User: The target is a HEPN domain-containing protein from Enterobacterales, and the binder is a nanobody.

Target: MMPVTADDFLKSALSFEDCRHEMTLRNRVSRAYYGAYLLARDVQIASKIKAPNGRGGVHAQLIDYYRQEMNPEMGSVSQREIAGLLSMAKVLRTKADYKLNILIPASDGSTAVRCAQDVHLIIKNHG

Starting nanobody: QVQLQESGGGLVQAGGSLRLSCAASGNIFNIWAMGWYRQAPGKERELVASILIVGITKYADSVKGRFTISRDNAKNTVYLQMNSLKPEDTAVYYCAALTDLKSYRNYYKEEYYKYWGQGTQVTVSS

Predicted complex (target, then binder):
């Protein structure tokens, strides 16, 4: 039994009730991204196929795994959709976590959550 | 089923500025990119600028430094700020929306845009 799962991260993102506050909005974005990322990583680990080595660290490498359709048990369209969703959510998370000099728009929260929900749905329907 | 409505076109003298707007309605949650294309008489339609929903942009070389694309996601509206206008910028300007997530990497390519506005005329006089 694991203390937390990728689904708990997505649930945490959905639990933020007042995203008019900047840190609440940023937390929603960050938790949504990691909810998607961690589930996609679990799937890649279960495939026993390593993500390709490339620039951008482990997040970019996981995205490249899906972009290159490296999971033989998952359809080509599904993998490319996951890569797109992760890529967009990663941009939003980078703003939320690191860009201290800007206000992020409220739509970043809903977009990140939608991306994460879509990743979870694609993976659930594949399994 | 996305509807796009352009506004802000008109006649302006060279060196002047215009700001185009494109409001999206309908199934707006399916929009992953929006862009501006233009077509001068007798010429092929060409990219002016495009923007992913997450803010990444692409510009035609001919407009870099003069035009700025931006997006107000709360209003589902994309803008094109056009500065230092030249007579060669005279064209009908079209707003377009890309709704196929798998095609997001091709957000600068016209053939991946399914929905188009009616166009707005920009005329730059010398």
């Amino acid at each position: 039994m694991m203390p937390v799962t990728a689904d708990d991260f997505l649930k945490s993102a959905l639990s933020f009730e007042d995203c008019r506050h900047e840190m609440t909005l940023r937390n929603r974005v960050s938790r949504a991204y990691y909810g998607a990322y961690l589930l996609a990583r679990d799937v890649q680990i279960a495939s026993k196929i390593k993500a390709p080595n490339g620039r951008g660290g482990v997040h970019a490498q996981l995205i490249d795994y899906y972009r290159q359709e490296m999971n033989p048990e998952m359809g080509s369209v599904s993998q490319r959709e996951i890569a797109g969703l992760l890529s967009m959510a990663k941009v939003l998370r980078t703003k939320a976590d690191y860009k201290l000099n800007i206000l992020i728009p409220a739509s970043d929260g809903s977009t990140a959550v939608r991306c994460a929900q879509d990743v979870h749905l694609i993976i659930k329907n594949h399994g | 089923q996305v509807q796009l409505q352009e506004s802000g076109g008109g006649l302006v003298q060279a060196g002047g500025s215009l700001r185009l707007s494109c409001a999206a309605s309908g199934n707006i949650f399916n929009i992953w990119a929006m862009g501006w294309y233009r077509q001068a008489p007798g010429k092929e339609r060409e990219l002016v600028a495009s923007i992913l929903i997450v803010g990444i942009t692409k510009y035609a070389d001919s407009v870099k430094g003069r035009f700025t694309i931006s997006r107000d996601n709360a209003k589902n509206t994309v803008y094109l700020q056009m500065n230092s206008l030249k007579p060669e910028d005279t064209a009908v300007y079209y707003c377009a929306a890309l709704t196929d997530l798998k095609s997001y990497r091709n957000y600068y390519k016209e053939e991946y845009y399914k929905y188009w506005g009616q166009g707005t005329q920009v005329t730059v006089s010398s």

What is the site like?

Expert: It is helical, combining the target's small A83 and G84, hydrophobic L85, M88, V91 and L92, and charged R67, R80, E81, R114 and D118. Numbering is sequential along each chain, not by an antibody scheme. All structures and binding outcomes here are computed, not measured.

User: Nanobody F29 has a backbone hydrogen bond to target R114, I56 grazes target V91, and R105 lies against target R67. Would F29->I + I56->V + R105->Q tighten or loosen the grip?

Expert: Tighten it, by prediction, making this variant the baseline for further mutations. I29 keeps the bond and adds packing on R114, V56 settles against V91, and Q105 still meets R67. Removing a repulsion between arginines plausibly helps, though no mutation is isolated.

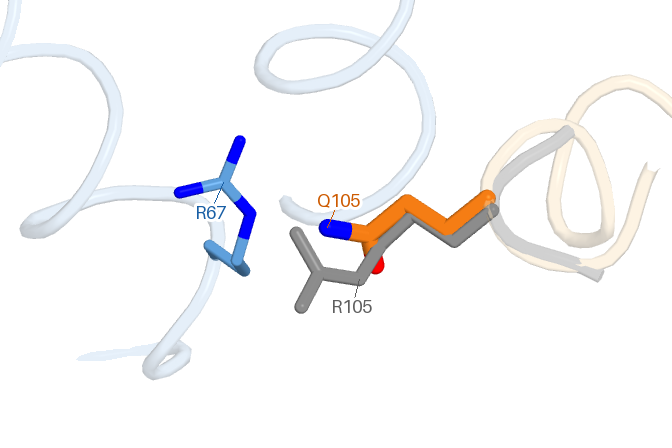
R105->Q beside target R67, with the old side chain gray, the new orange and target residues blue. Throughout, dashed lines are the polar contacts of just the one model drawn; the description keeps to bonds found in a majority of the models.

User: N30 brushes target R114, and V56 rests on target V91. Is N30->D + V56->G an upgrade?

Expert: No, a large predicted downgrade, with no reliable pose. Glycine removes the side chain that meets V91, which may contribute.

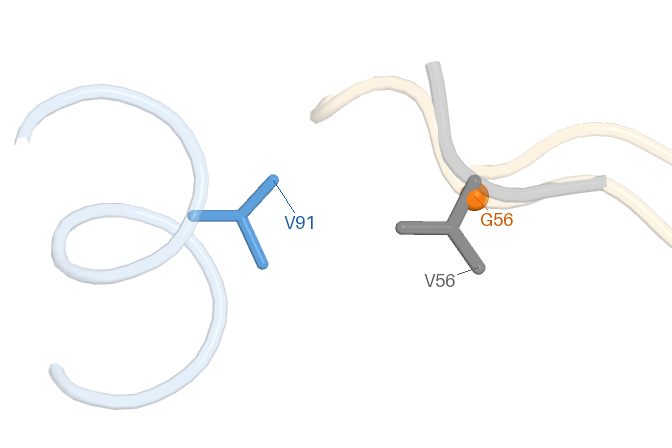
V56->G overlaid on the baseline pose, beside target V91.

User: Consider L101->Y, where leucine contacts target E81 and L85. Does it raise, lower, or preserve binding?

Expert: Lowers it sharply in the prediction, leaving the nanobody's placement uncertain. Tyrosine's ring may be too bulky here.

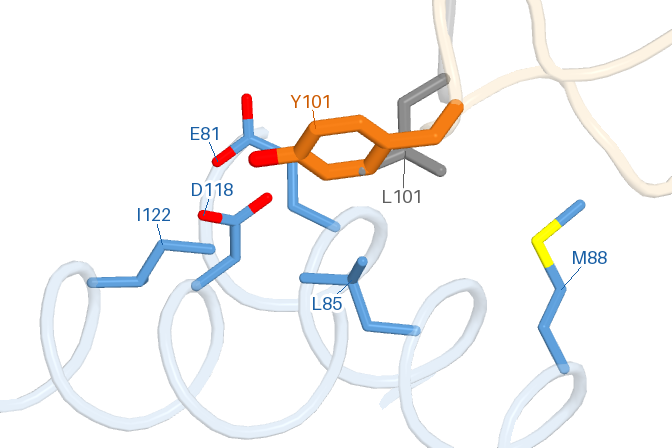
L101->Y among target E81, L85, M88, D118 and I122.

User: I53 skims target M88, while Y104 hydrogen-bonds to target R67 and S87 and covers G84. Would I53->L + Y104->R tighten or loosen the grip?

Expert: Loosen it greatly, as modelled, and no dependable pose emerges. Arginine sacrifices the ring and may bring unwelcome positive charge toward R67.

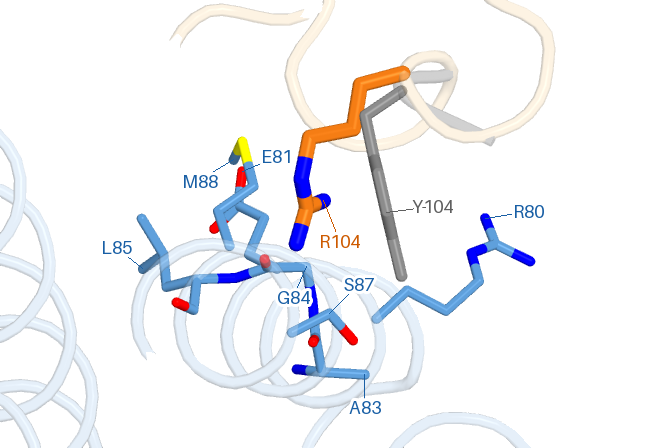
Y104->R overlaid on the baseline pose, near target G84, S87 and M88.

User: Y104 has those same contacts, and Q105 touches target R67. Is Y104->V + Q105->I an upgrade?

Expert: Yes, a predicted upgrade, and the new baseline. V104 sits against target G84 and M88, and I105 against target R80 and A83. Together, these compact hydrophobic side chains seem to outweigh the lost hydrogen bonds.

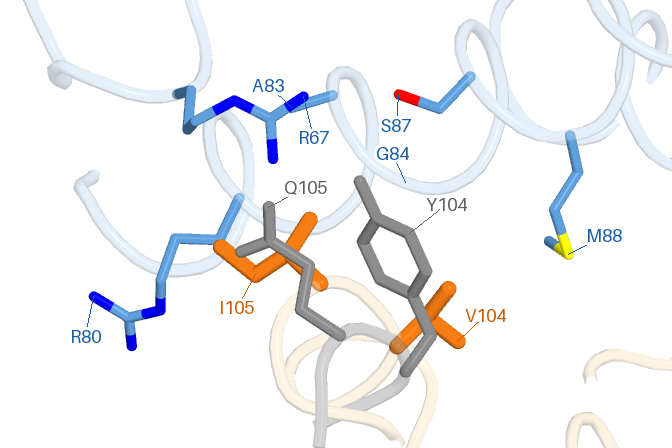
Y104->V + Q105->I near target R67, R80, A83, G84, S87 and M88.

User: Consider I53->L + L101->V. I53 grazes target M88 and T111, and L101 meets target E81 and L85. Does binding rise, fall, or hold?

Expert: Predicted binding falls. L53 brushes only T111 and V101 keeps both partners. Nanobody K102 gains target R80 and E81, while I105 loses target A83. These mixed shifts offer no clear explanation.

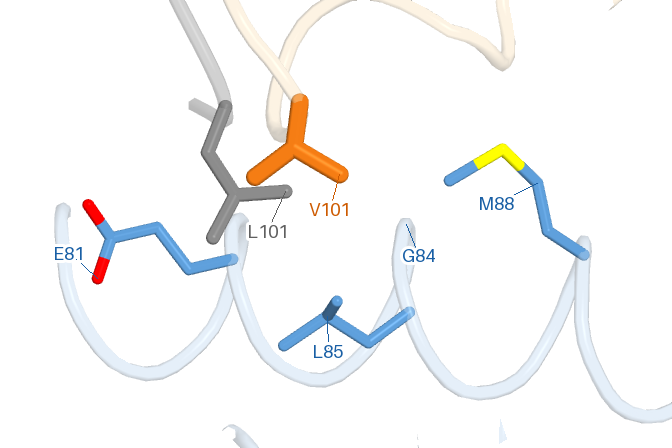
L101->V beside target E81, G84, L85 and M88.

User: K102 touches target V77, and V104 target G84 and M88. Would K102->P + V104->Y tighten or loosen the grip?

Expert: Loosen it severely, by prediction, with no trustworthy pose. Earlier baselines accommodate Y104, so proline may distort the CDR3 loop, or tyrosine may fit poorly beside the nanobody's I105.

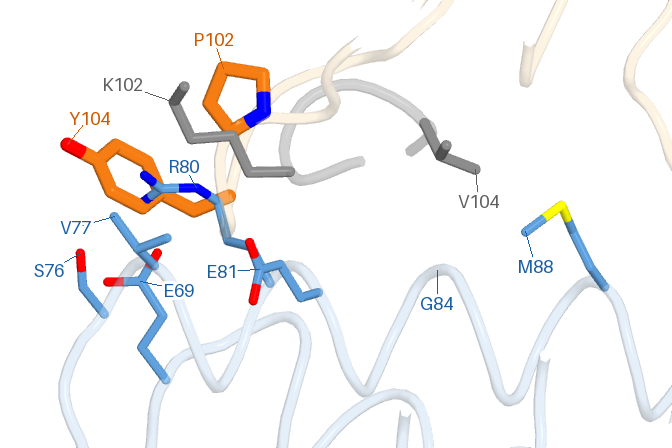
K102->P + V104->Y overlaid on the baseline pose, near target V77, G84 and M88.

User: I105 leans on target R80 and A83. Is I105->R an upgrade?

Expert: No, a steep computed downgrade. Arginine lies against target R67 again, and nanobody V104 loses target G84. This single mutation supports the idea that like charges repel here, though lost packing could also matter.

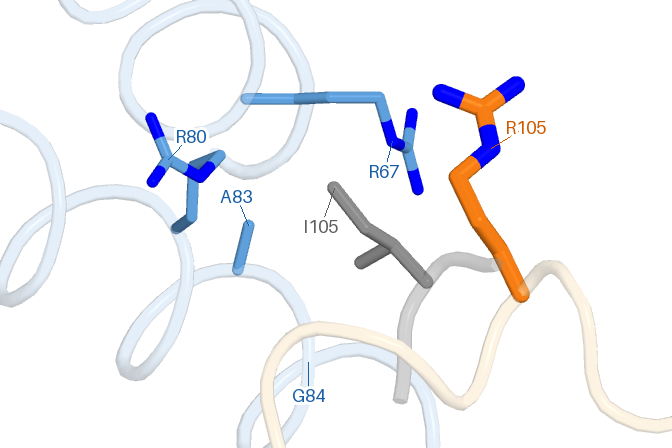
I105->R with target R67, R80, A83 and G84.

User: Consider L101->H + I105->W, replacing the residues against target E81 and L85, and R80 and A83, respectively. Does it raise, lower, or preserve binding?

Expert: Lowers it greatly, as modelled. H101 keeps its partners and hydrogen-bonds to E81, while W105 reaches target I63, R67 and S87. The contacts look plentiful and do not explain the drop.

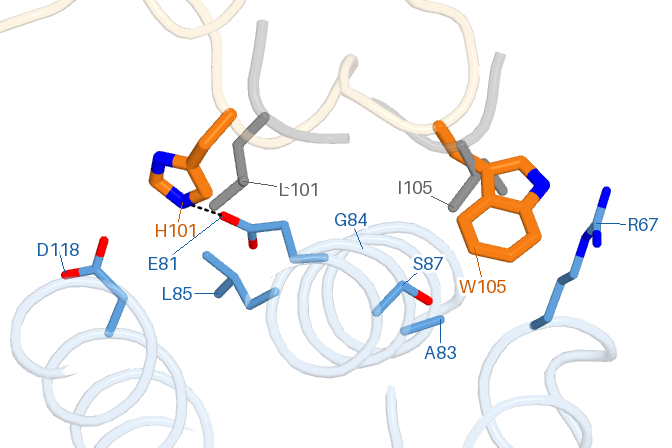
L101->H + I105->W near target R67, E81, L85 and S87.

User: W32, in CDR1, rests against target M88 and R114. Would W32->Y tighten or loosen the grip?

Expert: Tighten it, in the prediction, so this becomes the baseline. Y32 hydrogen-bonds to R114. Nanobody L52 and I53 now press on M88, and L101 on R114, although contacts from V56 to target V91, L101 to target E81 and K102 to target V77 disappear. The smaller ring may let neighboring loops close around M88.

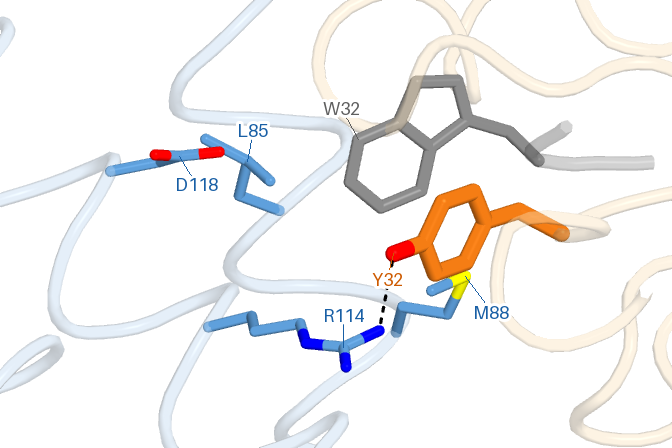
W32->Y among target L85, M88, R114 and D118.

User: N30 makes only glancing contact with target R114. Is N30->L an upgrade?

Expert: No, a major predicted downgrade. L30 finds no consistent partner, while L52 loses target M88 and K102 loses target I122. The effect appears indirect, perhaps through the shape of CDR1.

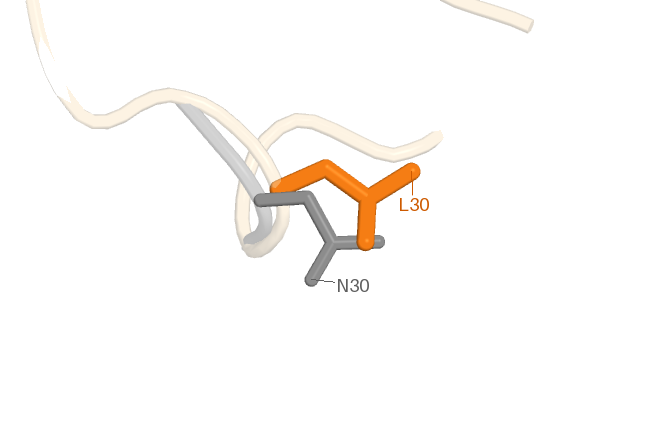
N30->L with the baseline overlaid on the variant's pose, and no target residue near enough to draw.

User: Consider Y32->F + I53->G + Y108->V. Y32 bonds to target R114, I53 contacts target M88, and Y108 skims target R80. Does binding rise, fall, or hold?

Expert: Computed binding falls steeply, without a settled pose. Losing Y32's hydroxyl or I53's packing could each hurt, but the three mutations cannot be separated.

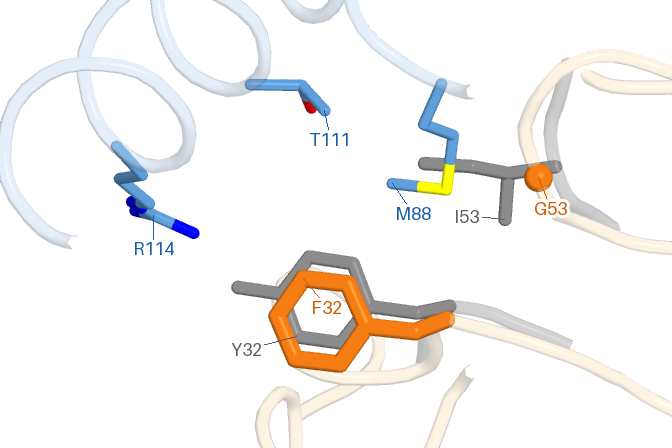
Y32->F + I53->G overlaid on the baseline pose, near target M88, T111 and R114.

User: N30 grazes target R114; K102 meets target E81, D118 and I122; V104 meets target G84 and M88. Would N30->D + K102->E + V104->F tighten or loosen the grip?

Expert: Loosen it greatly, by prediction. The pose changes, with F104 on target M88, V91 and L92, and neither D30 nor E102 holding a contact. Reversing lysine's charge beside two acidic residues plausibly contributes.

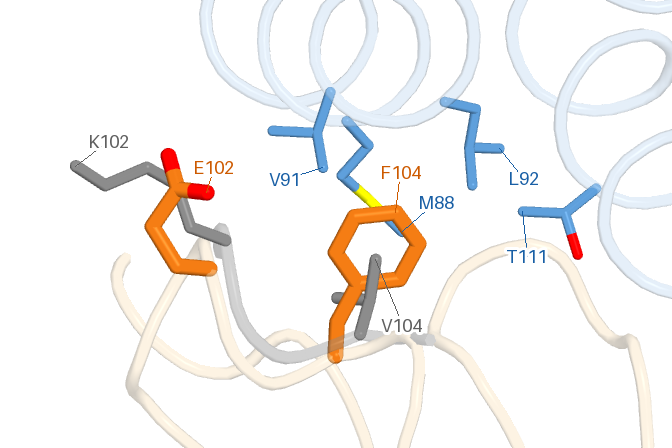
K102->E + V104->F near target M88, V91, L92 and T111, with the baseline overlaid on the variant's pose.

User: L101 contacts target L85, R114 and C115; I105 contacts target R80 and G84; Y108 brushes R80. Is L101->E + I105->L + Y108->K an upgrade?

Expert: No, a large modelled downgrade, with uncertain placement. Burying glutamate against L85 could be costly, though the other mutations may share responsibility.

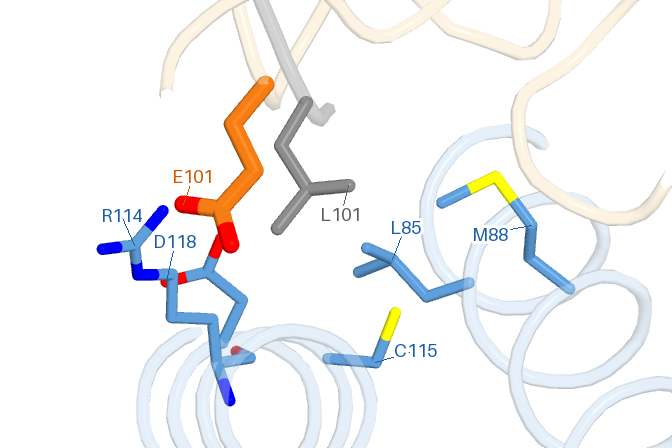
L101->E overlaid on the baseline pose, near target L85, R114, C115 and D118.

User: Consider L101->E + V104->G, with L101 placed as before and V104 on target G84 and M88. Does it raise, lower, or preserve binding?

Expert: Lowers predicted binding drastically, leaving no convincing pose. Both variants carrying E101 fare badly, suggesting that charge fits poorly there, but glycine also strips away valine's packing.

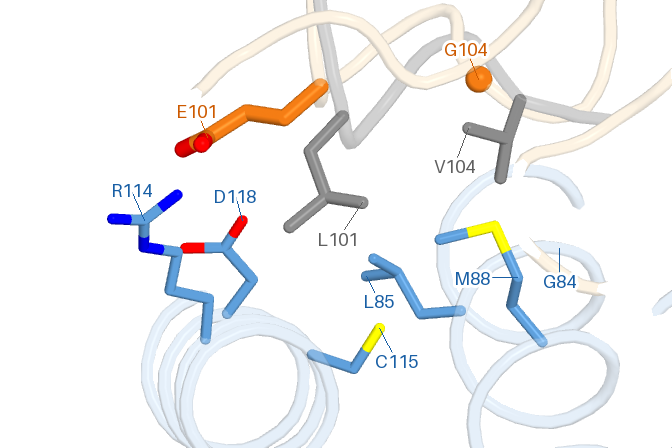
L101->E + V104->G overlaid on the baseline pose, near target G84, L85, M88 and C115.

User: Y32 hydrogen-bonds to target R114. Would Y32->D tighten or loosen the grip?

Expert: Loosen it sharply, as computed, with no reliable placement. Aspartate could pair with arginine in principle, but is probably too short to stand in for tyrosine.

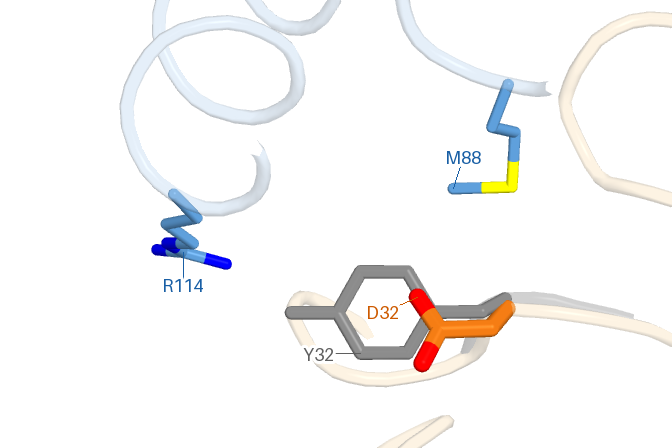
Y32->D overlaid on the baseline pose, beside target M88 and R114.

User: L52, in CDR2, lies against target M88. Is L52->G an upgrade?

Expert: No, a severe predicted downgrade, and the pose is unresolved. Glycine likely leaves a gap beside M88 and makes the loop more flexible.

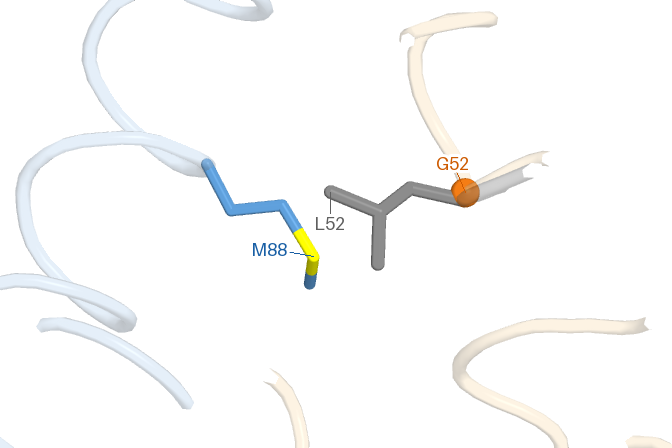
L52->G overlaid on the baseline pose, beside target M88.

User: Which design comes out best?

Expert: The one carrying F29->I + W32->Y + I56->V + Y104->V + R105->I. It is predicted to bind far better than the start, with a confidently modelled interface.

Final nanobody: QVQLQESGGGLVQAGGSLRLSCAASGNIINIYAMGWYRQAPGKERELVASILIVGVTKYADSVKGRFTISRDNAKNTVYLQMNSLKPEDTAVYYCAALTDLKSVINYYKEEYYKYWGQGTQVTVSS

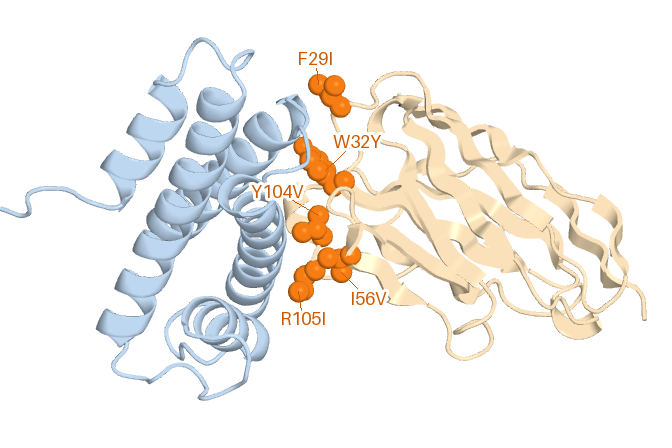
The final complex, with the target pale blue, the nanobody pale orange and side chains that differ from the start as orange spheres.

User: What does this target want from a binder?

Expert: The predictions favor aliphatic side chains around target M88, supplied by nanobody L52, I53, V54 and V104, with V54 also covering target V91 and L92. They favor leucine at 101 against target L85, R114 and C115, isoleucine at 105 against target R80 and G84, and tyrosine at 32 bonding to R114. They also support keeping the nanobody's N30 and, less certainly, K102 near target E81 and D118.

On the nanobody, they disfavor arginine at 105, tyrosine at 101, aspartate at 32 and glycine at 52. Glutamate at 101 and other glycine replacements also look risky, though that evidence comes only from combined mutations.